A single tryptophan sits on the helical face of a crAss001_48 related protein from Loigolactobacillus, with charged side chains around it and a greasy strip of leucine and isoleucine nearby. That face is the target for a nanobody.

Target sequence: MKTNEQALHDLLIERSELWEKINRGNGAVDVLPEPQCHLLEMQLNHMRSYLHTLDLRIEDLNQHVSSDMSDARV

Starting nanobody: QVQLQESGGGLVQAGGSLRLSCAASGSISNILIMGWYRQAPGKLRELVAAIFNNGNIVYADSVKGRFTISRDNAKNTVYLQMNSLKAEDTAVYYCNAIVRGGGRLEDYWGQGTQVTVSS

Computed backbone of the complex, before any changes:
Amino acid sequence: MKTNEQALHDLLIERSELWEKINRGNGAVDVLPEPQCHLLEMQLNHMRSYLHTLDLRIEDLNQHVSSDMSDARV
Amino acid sequence: QVQLQESGGGLVQAGGSLRLSCAASGSISNILIMGWYRQAPGKLRELVAAIFNNGNIVYADSVKGRFTISRDNAKNTVYLQMNSLKAEDTAVYYCNAIVRGGGRLEDYWGQGTQVTVSS
Repeated sequence: MKTNEQALHDLLIERSELWEKINRGNGAVDVLPEPQCHLLEMQLNHMRSYLHTLDLRIEDLNQHVSSDMSDARV
Repeated sequence: QVQLQESGGGLVQAGGSLRLSCAASGSISNILIMGWYRQAPGKLRELVAAIFNNGNIVYADSVKGRFTISRDNAKNTVYLQMNSLKAEDTAVYYCNAIVRGGGRLEDYWGQGTQVTVSS
């Protein structure tokens, strides 16, 4: 069972790793030939949505840090 | 836009202390999170400590009890007090700010400051 603090720690790490992958991918799109550049842009759009969801989870958990987090919330 | 200016890195003996500073300027009223990440050669960047605008603090397990993050709101500066330094703490330390803007969160990073712990 994870506390809200441990969950925030894990989400921040995951977010930072995803953010770096998106940045590297943005650079790669400009140099890849078709169809890979188009496919990578589609992949990057999914990754940006994922990042947005991570941000929403971080904000929600931050509002509840003083509460123990049960598996039911995660 | 947010600009981050880091300072306080350097060379220190094992068991010693350093204090890193990160001064934020620009559109700082929307900063949600400030924190410190570090990256050693050949390793992935890892979270060291983060402080939220509501005062909540998160530490990596490897630094708990040795490092302390704090914020001086009057100076818009975040500090990382690093005590009982070990060789494994050797890394480039990056200040990070996560800012609410345009309905999404945006990242700003400092240039990094080298911390080298000799044994």

Residues are numbered sequentially along each chain, not by an antibody scheme. Nothing here is measured in a lab: the structures are computed, and so is the verdict on each substitution.

At the start, the nanobody's framework covers the target's Ile13, Ser16, Trp19 and Glu20. CDR2 lies over the target's Leu8, Leu12 and Asn62, while CDR3 forms salt bridges with its Arg15 and Glu59. Each variant is made from the current lead, initially this design.

## Variant 1: the end of CDR2

With Tyr59→Gln, the nanobody is predicted to bind about as tightly as the current lead. Both side chains only graze the target's Glu5 and His9, so the ring probably contributes little here. The tyrosine stays.

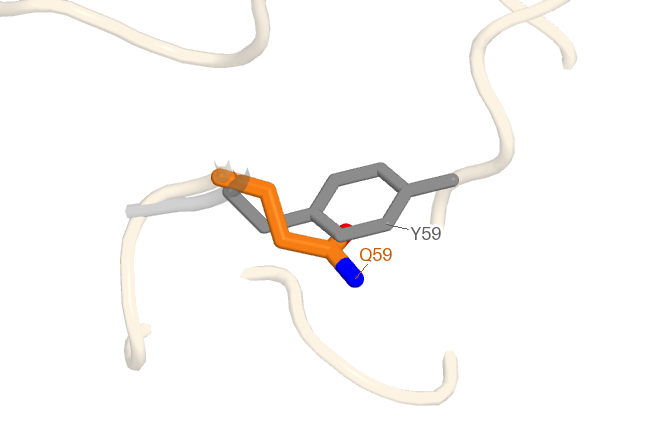
Tyr59→Gln, with the old side chain gray and the new one orange; target residues, blue in these close-ups, are too distant to appear here. In every panel, a dashed line is a polar contact in that particular model; the text counts only contacts that most of the models share.

## Variant 2: a ring in CDR3

The predicted consequence of Arg100→Tyr is weaker binding. The arginine forms a salt bridge with the target's Glu59, which a neutral tyrosine cannot reproduce. The variant has no reliable placement on the target, but the lost charge is a plausible cause.

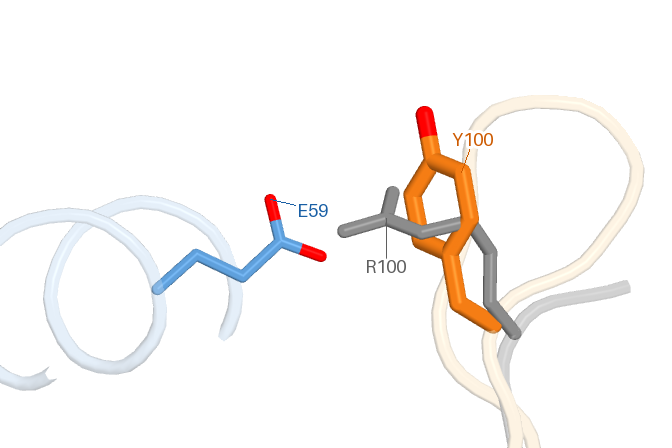
Arg100→Tyr beside the target's Glu59.

## Variant 3: charges in CDR2

Together, Asn54→Asp, Asn56→Arg and Ile98→Gln weaken predicted binding. In the lead, Asn54 brushes the target's Asn62, Asn56 hydrogen-bonds to it, and CDR3's Ile98 rests against the target's Arg15. Adding charge and polarity may disturb these contacts, though the variant's position is too uncertain to tell.

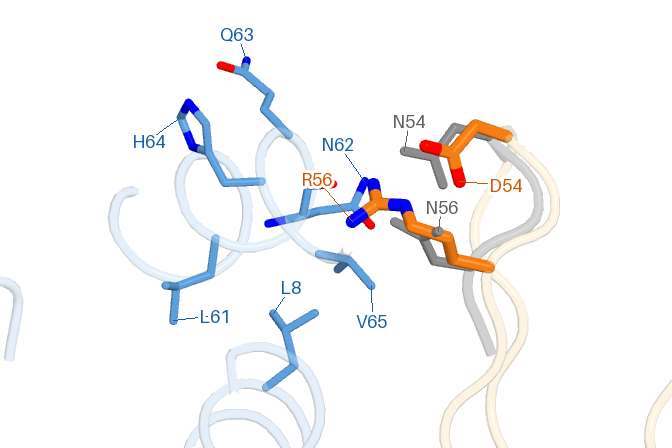
Asn56→Arg and Asn54→Asp, laid onto the earlier design's pose, near the target's Leu8, Asn62 and Val65.

## Variant 4: a greasier CDR2

As far as predicted binding goes, the set Ala50→Thr, Asn54→Leu, Asn56→Val and Tyr59→Leu is detrimental. It removes the nanobody's amides near the target's Asn62 and enlarges the alanine beside the target's Leu12. No dependable complex emerges, and no single substitution can be blamed.

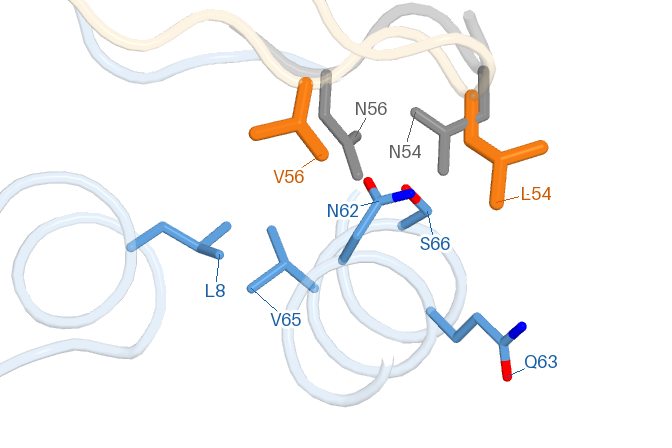
Asn56→Val and Asn54→Leu near the target's Leu8, Asn62 and Val65.

## Variant 5: longer side chains

Leu32→Met, Asn54→Tyr, Leu105→Tyr and Asp107→Glu presumably make the nanobody inferior to the current lead in predicted binding. Its Leu32 touches the target's Glu59, Leu105 meets Asp55, and Asp107 pairs with Arg15 beside Trp19. Larger replacements might crowd these spots, but the model cannot settle on an arrangement.

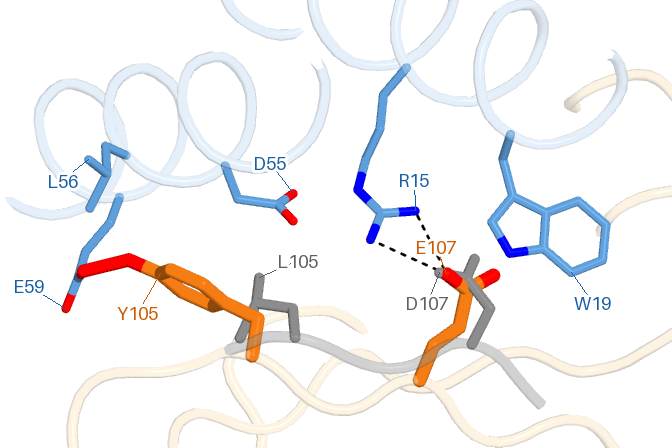
Leu105→Tyr and Asp107→Glu with the target's Arg15, Trp19 and Asp55.

## Variant 6: a hydroxyl and a charge

Per the model, Phe52→Tyr, Ile98→Arg and Leu105→Ile probably lower affinity a great deal. The nanobody's Phe52 nestles among the target's Leu8, Leu12 and Ile58, where a hydroxyl could be costly to bury. The new arginine might also repel the target's Arg15. Both ideas are inferences, as the variant docks unreliably.

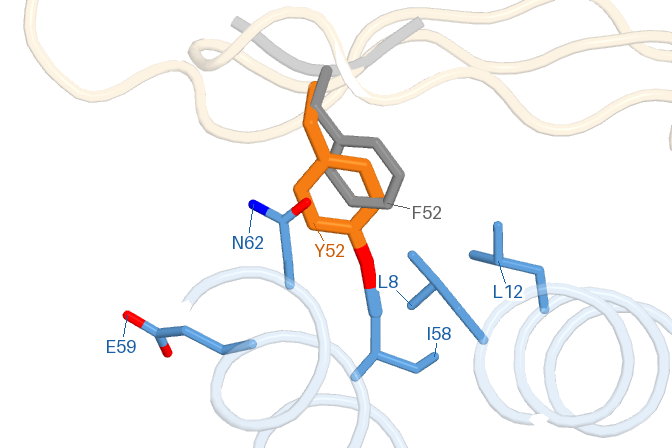
Phe52→Tyr among the target's Leu8, Leu12, Ile58 and Asn62.

## Variant 7: position 56 alone

Asn56→Val, tested by itself, gives a nanobody predicted to bind more tightly than the current lead. The asparagine's hydrogen bonds to the target's Asn62 give way to valine packing against the target's Glu5 and Leu8. A compact nonpolar group seems to suit this edge of the greasy strip.

Elsewhere, the nanobody's Ile33 reaches the target's Leu12 and framework Leu44 meets Glu20 and Arg24, while Ile98 loosens from Arg15. This becomes the lead. Variant 4 contained the same valine, so its companions there probably caused that loss.

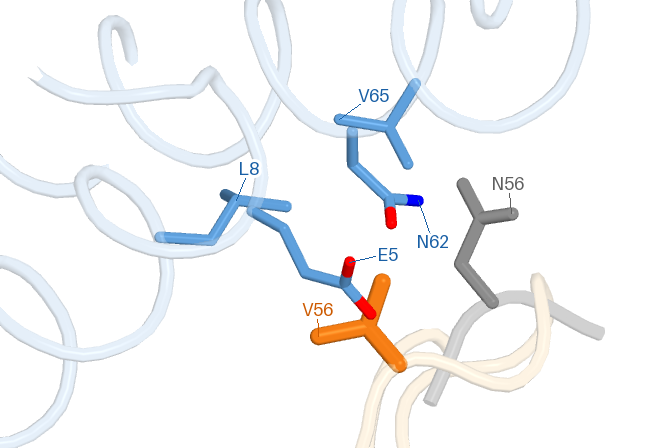
Asn56→Val with the target's Glu5, Leu8, Asn62 and Val65.

## Variant 8: three glancing contacts

The computed consequence of Leu32→Asn, Ala50→Phe and Gly103→Val is greatly weakened binding. In the lead, these nanobody residues only skim the target, near its Ile58, Leu12 and His52 respectively. Such light contacts do not explain the drop, although the phenylalanine may simply lack room.

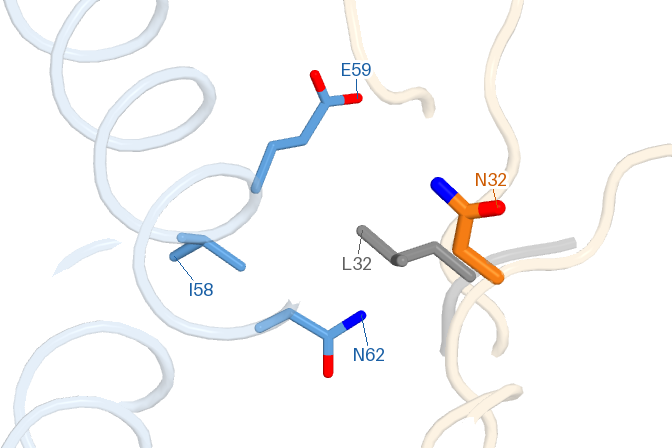
Leu32→Asn near the target's Ile58, Glu59 and Asn62.

## Variant 9: CDR2 and CDR3 together

Val56→Gln, Val58→Phe, Arg104→His and Leu105→Asn weaken binding in the prediction. The glutamine leaves the target's Glu5 and Leu8 for Val65, and the nanobody's Ile33 loses Leu12. The phenylalanine adds contact with the target's Ile13, while the CDR3 replacements keep their old partners. Giving up the valine's packing at position 56 may be part of the cost.

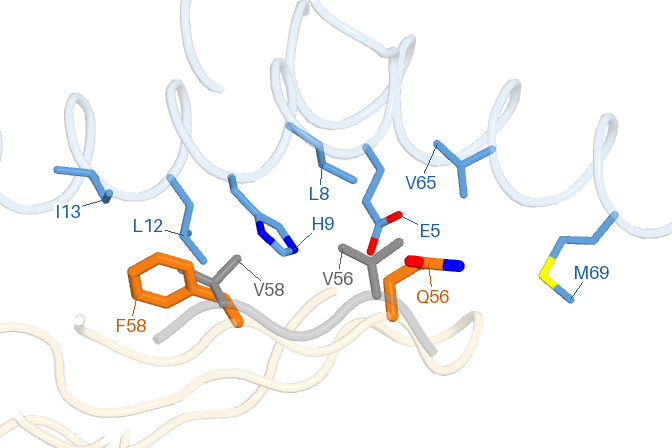
Val58→Phe and Val56→Gln along the target's Glu5, Leu8, His9, Leu12, Ile13 and Val65.

## Variant 10: reshaping CDR2

For predicted binding, the combination Phe52→Leu, Val56→Gly, Val58→Ile and Tyr59→Val is severely detrimental. In the lead, the first three cover the target's Leu8, His9 and Leu12, and Tyr59's backbone hydrogen-bonds to His9. Shrinking nanobody positions 52 and 56 plausibly uncovers the strip, though no trustworthy pose shows it.

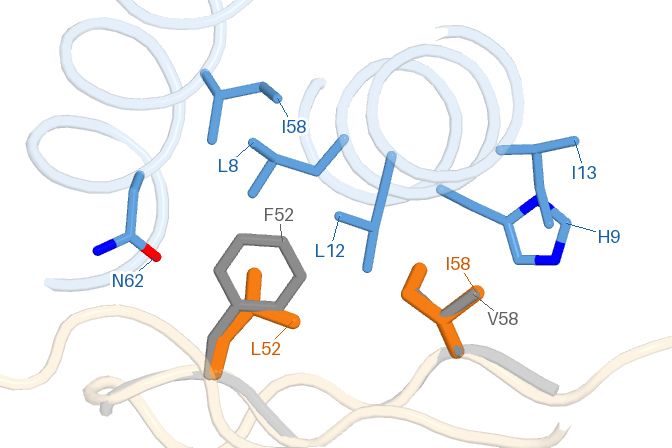
Val58→Ile and Phe52→Leu, laid onto the earlier design's pose, by the target's Leu8, His9 and Leu12.

## Variant 11: a threonine and two leucines

Asn54→Thr, Ile98→Leu and Glu106→Leu presumably make the nanobody superior to the current lead in modelled binding. Asn54 has by now taken over hydrogen bonding to the target's Asn62. Threonine keeps a bond there and adds packing with the target's Val65 and Ser66, a good match for a partly polar patch.

The nanobody's Leu98 sits more firmly against the target's Arg15, while position 106 makes no lasting contact either way. Nearby, Leu105 gains backbone hydrogen bonds to the target's Arg15 and Asp55, and Asp107 gains a hydrogen bond to Trp19. The credit cannot be divided, and all three substitutions are carried forward.

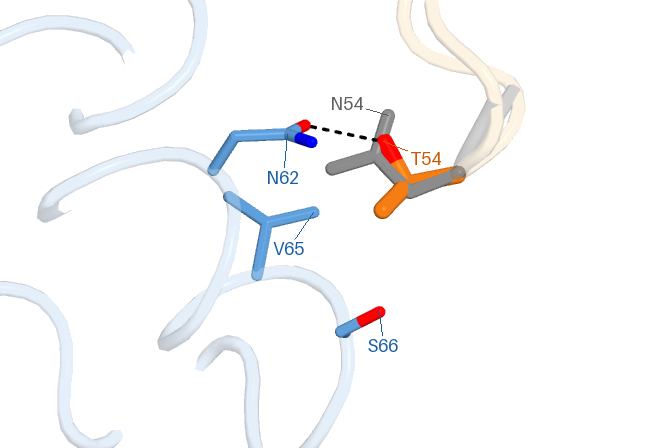
Asn54→Thr beside the target's Asn62, Val65 and Ser66.

## Variant 12: moving bulk around

Per the model, Phe52→Ala, Val58→Phe, Leu105→Ala and Asp107→Gly probably reduce affinity. The nanobody's Ala52 cannot reach the target's Leu8, Leu12 or Ile58, and Ala105 lacks the backbone bonds. Gly107 forfeits both the salt bridge to the target's Arg15 and the hold on Trp19. Phe58 spreads onto the target's Glu5 and Leu8, apparently without making up the difference.

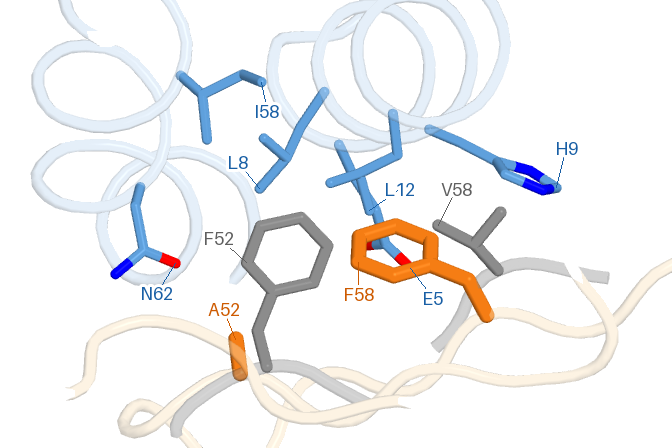
Val58→Phe and Phe52→Ala with the target's Glu5, Leu8, His9, Leu12 and Ile58.

## Variant 13: polar replacements

With Phe52→Tyr, Val58→Glu and Leu105→Lys, the nanobody is expected to bind far more loosely than the current lead. The first two put polar groups where nonpolar ones cover the target's Leu12. The lysine could pair with the target's Asp55 but also faces Arg15. The binding mode is unresolved, so these remain suspicions.

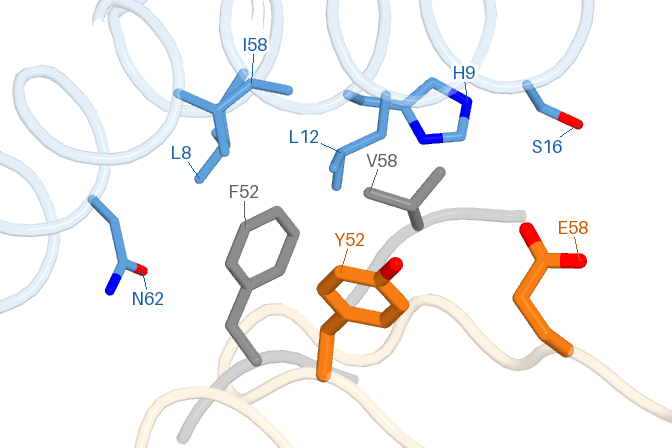
Phe52→Tyr and Val58→Glu near the target's Leu8, His9, Leu12 and Ile58.

## Variant 14: a proline in CDR3

The modelled consequence of Leu105→Pro is weakened binding. Proline still touches the target's Asp55, but the backbone hydrogen bonds to Asp55 and Arg15 vanish. The nanobody's Leu98 also lets go of Arg15, and Asp107 of Trp19. Proline has no backbone NH and restricts the chain's shape, so it likely disrupts this whole stretch of loop.

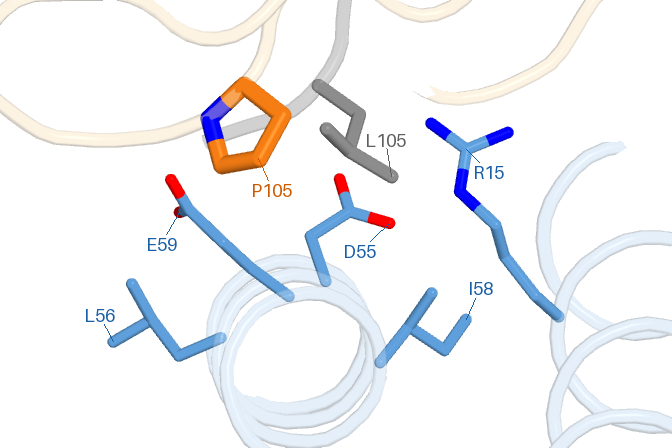
Leu105→Pro near the target's Arg15, Asp55 and Glu59.

## Variant 15: exchanging rings

Phe52→His, Tyr59→Lys, Arg100→Leu and Leu105→Phe sharply weaken predicted binding. The nanobody shifts on the target: His52 misses the target's Ile58, and Lys59 loses the backbone bond to His9. Leu100 touches the target's Glu59, as the lead's arginine now does. Phe105 reaches more of the target but lacks the backbone bonds to Arg15 and Asp55, suggesting that broader contact is no substitute for fit.

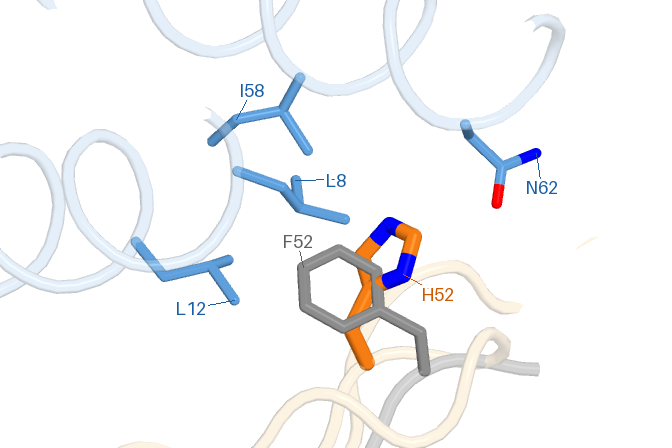
Phe52→His among the target's Leu8, Leu12, Ile58 and Asn62.

## Variant 16: nonpolar swaps

As far as computed binding goes, Ile33→Leu, Ala50→Met and Leu98→Phe are highly detrimental together. The nanobody's Ile33 and Ala50 border the target's Leu12, and Leu98 leans on Arg15. All stay nonpolar, so size or shape is the likelier problem, though the model offers no credible complex to check.

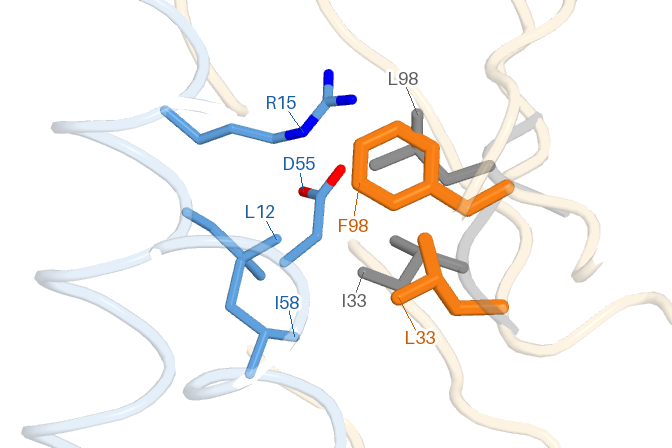
Leu98→Phe and Ile33→Leu with the target's Leu12, Arg15, Asp55 and Ile58.

## Variant 17: near the histidines

In terms of predicted binding, Leu32→Val, Val58→Thr, Arg100→Lys and Gly103→Thr presumably put the nanobody ahead of the current lead. Thr58 trades packing on the target's Leu12 for a hydrogen bond to His9. Thr103 hydrogen-bonds to the target's His52, which glycine hardly reaches. Small hydroxyl side chains seem well suited to these histidines.

The nanobody's Lys100 restores the salt bridge to the target's Glu59, and Val32 settles against that glutamate. Arg45 pairs with the target's Glu20 and Arg104 meets His52, although Leu44 disengages and Phe52 slips off Leu12. The substitutions share the credit, and all enter the lead.

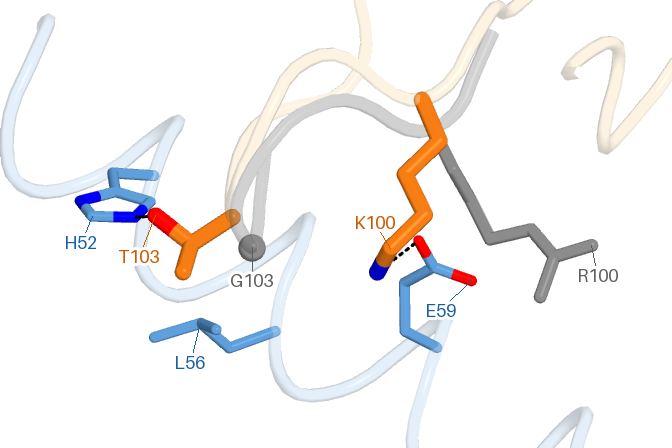
Gly103→Thr and Arg100→Lys with the target's His52, Leu56 and Glu59.

## Variant 18: smaller side chains

Per the model, Ile28→Thr, Met34→Val and Arg104→Ser probably lower affinity. Serine only brushes the target's His52, which the arginine lies against, and neighboring Thr103 loses its packing there too. The two CDR1 positions make no consistent target contact, though they could affect the loop's shape. The lead is unchanged.

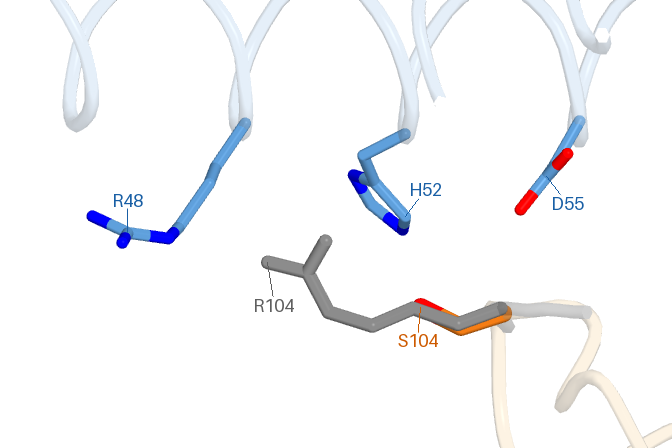
Arg104→Ser near the target's Arg48, His52 and Asp55.

## What this target wants

The best design is variant 17, with a confidently modelled interface and far stronger predicted binding than the start. It carries Leu32→Val, Asn54→Thr, Asn56→Val, Val58→Thr, Ile98→Leu, Arg100→Lys, Gly103→Thr and Glu106→Leu.

Final nanobody: QVQLQESGGGLVQAGGSLRLSCAASGSISNIVIMGWYRQAPGKLRELVAAIFNTGVITYADSVKGRFTISRDNAKNTVYLQMNSLKAEDTAVYYCNALVKGGTRLLDYWGQGTQVTVSS

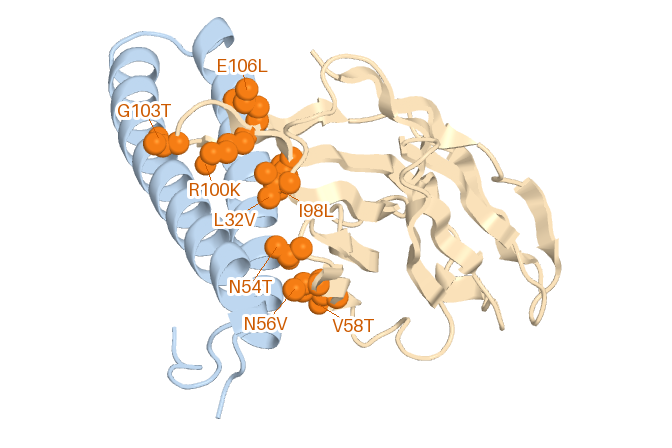
The final complex, with the target pale blue, the nanobody pale orange and side chains that differ from the start as orange spheres.

The predictions favor nonpolar cover for the target's Leu8, Leu12 and Ile13, supplied by the nanobody's Phe52, Val56, Ile33 and Leu47. Around that strip they favor small hydrogen-bonding side chains: threonines at 54, 58 and 103, facing the target's Asn62, His9 and His52.

They also favor matched charges, with the nanobody's Lys100 opposite Glu59, Arg45 opposite Glu20 and Asp107 opposite Arg15. The target's Trp19 is held by Asp107 and Trp109, while the nanobody's Leu105 anchors CDR3 to Arg15 and Asp55 through its backbone.

On the nanobody, the clearest things to avoid are tyrosine at 100 and proline at 105, each tested alone. Every variant that replaces Phe52 or enlarges Ala50 also fares worse in the predictions, though always alongside other substitutions.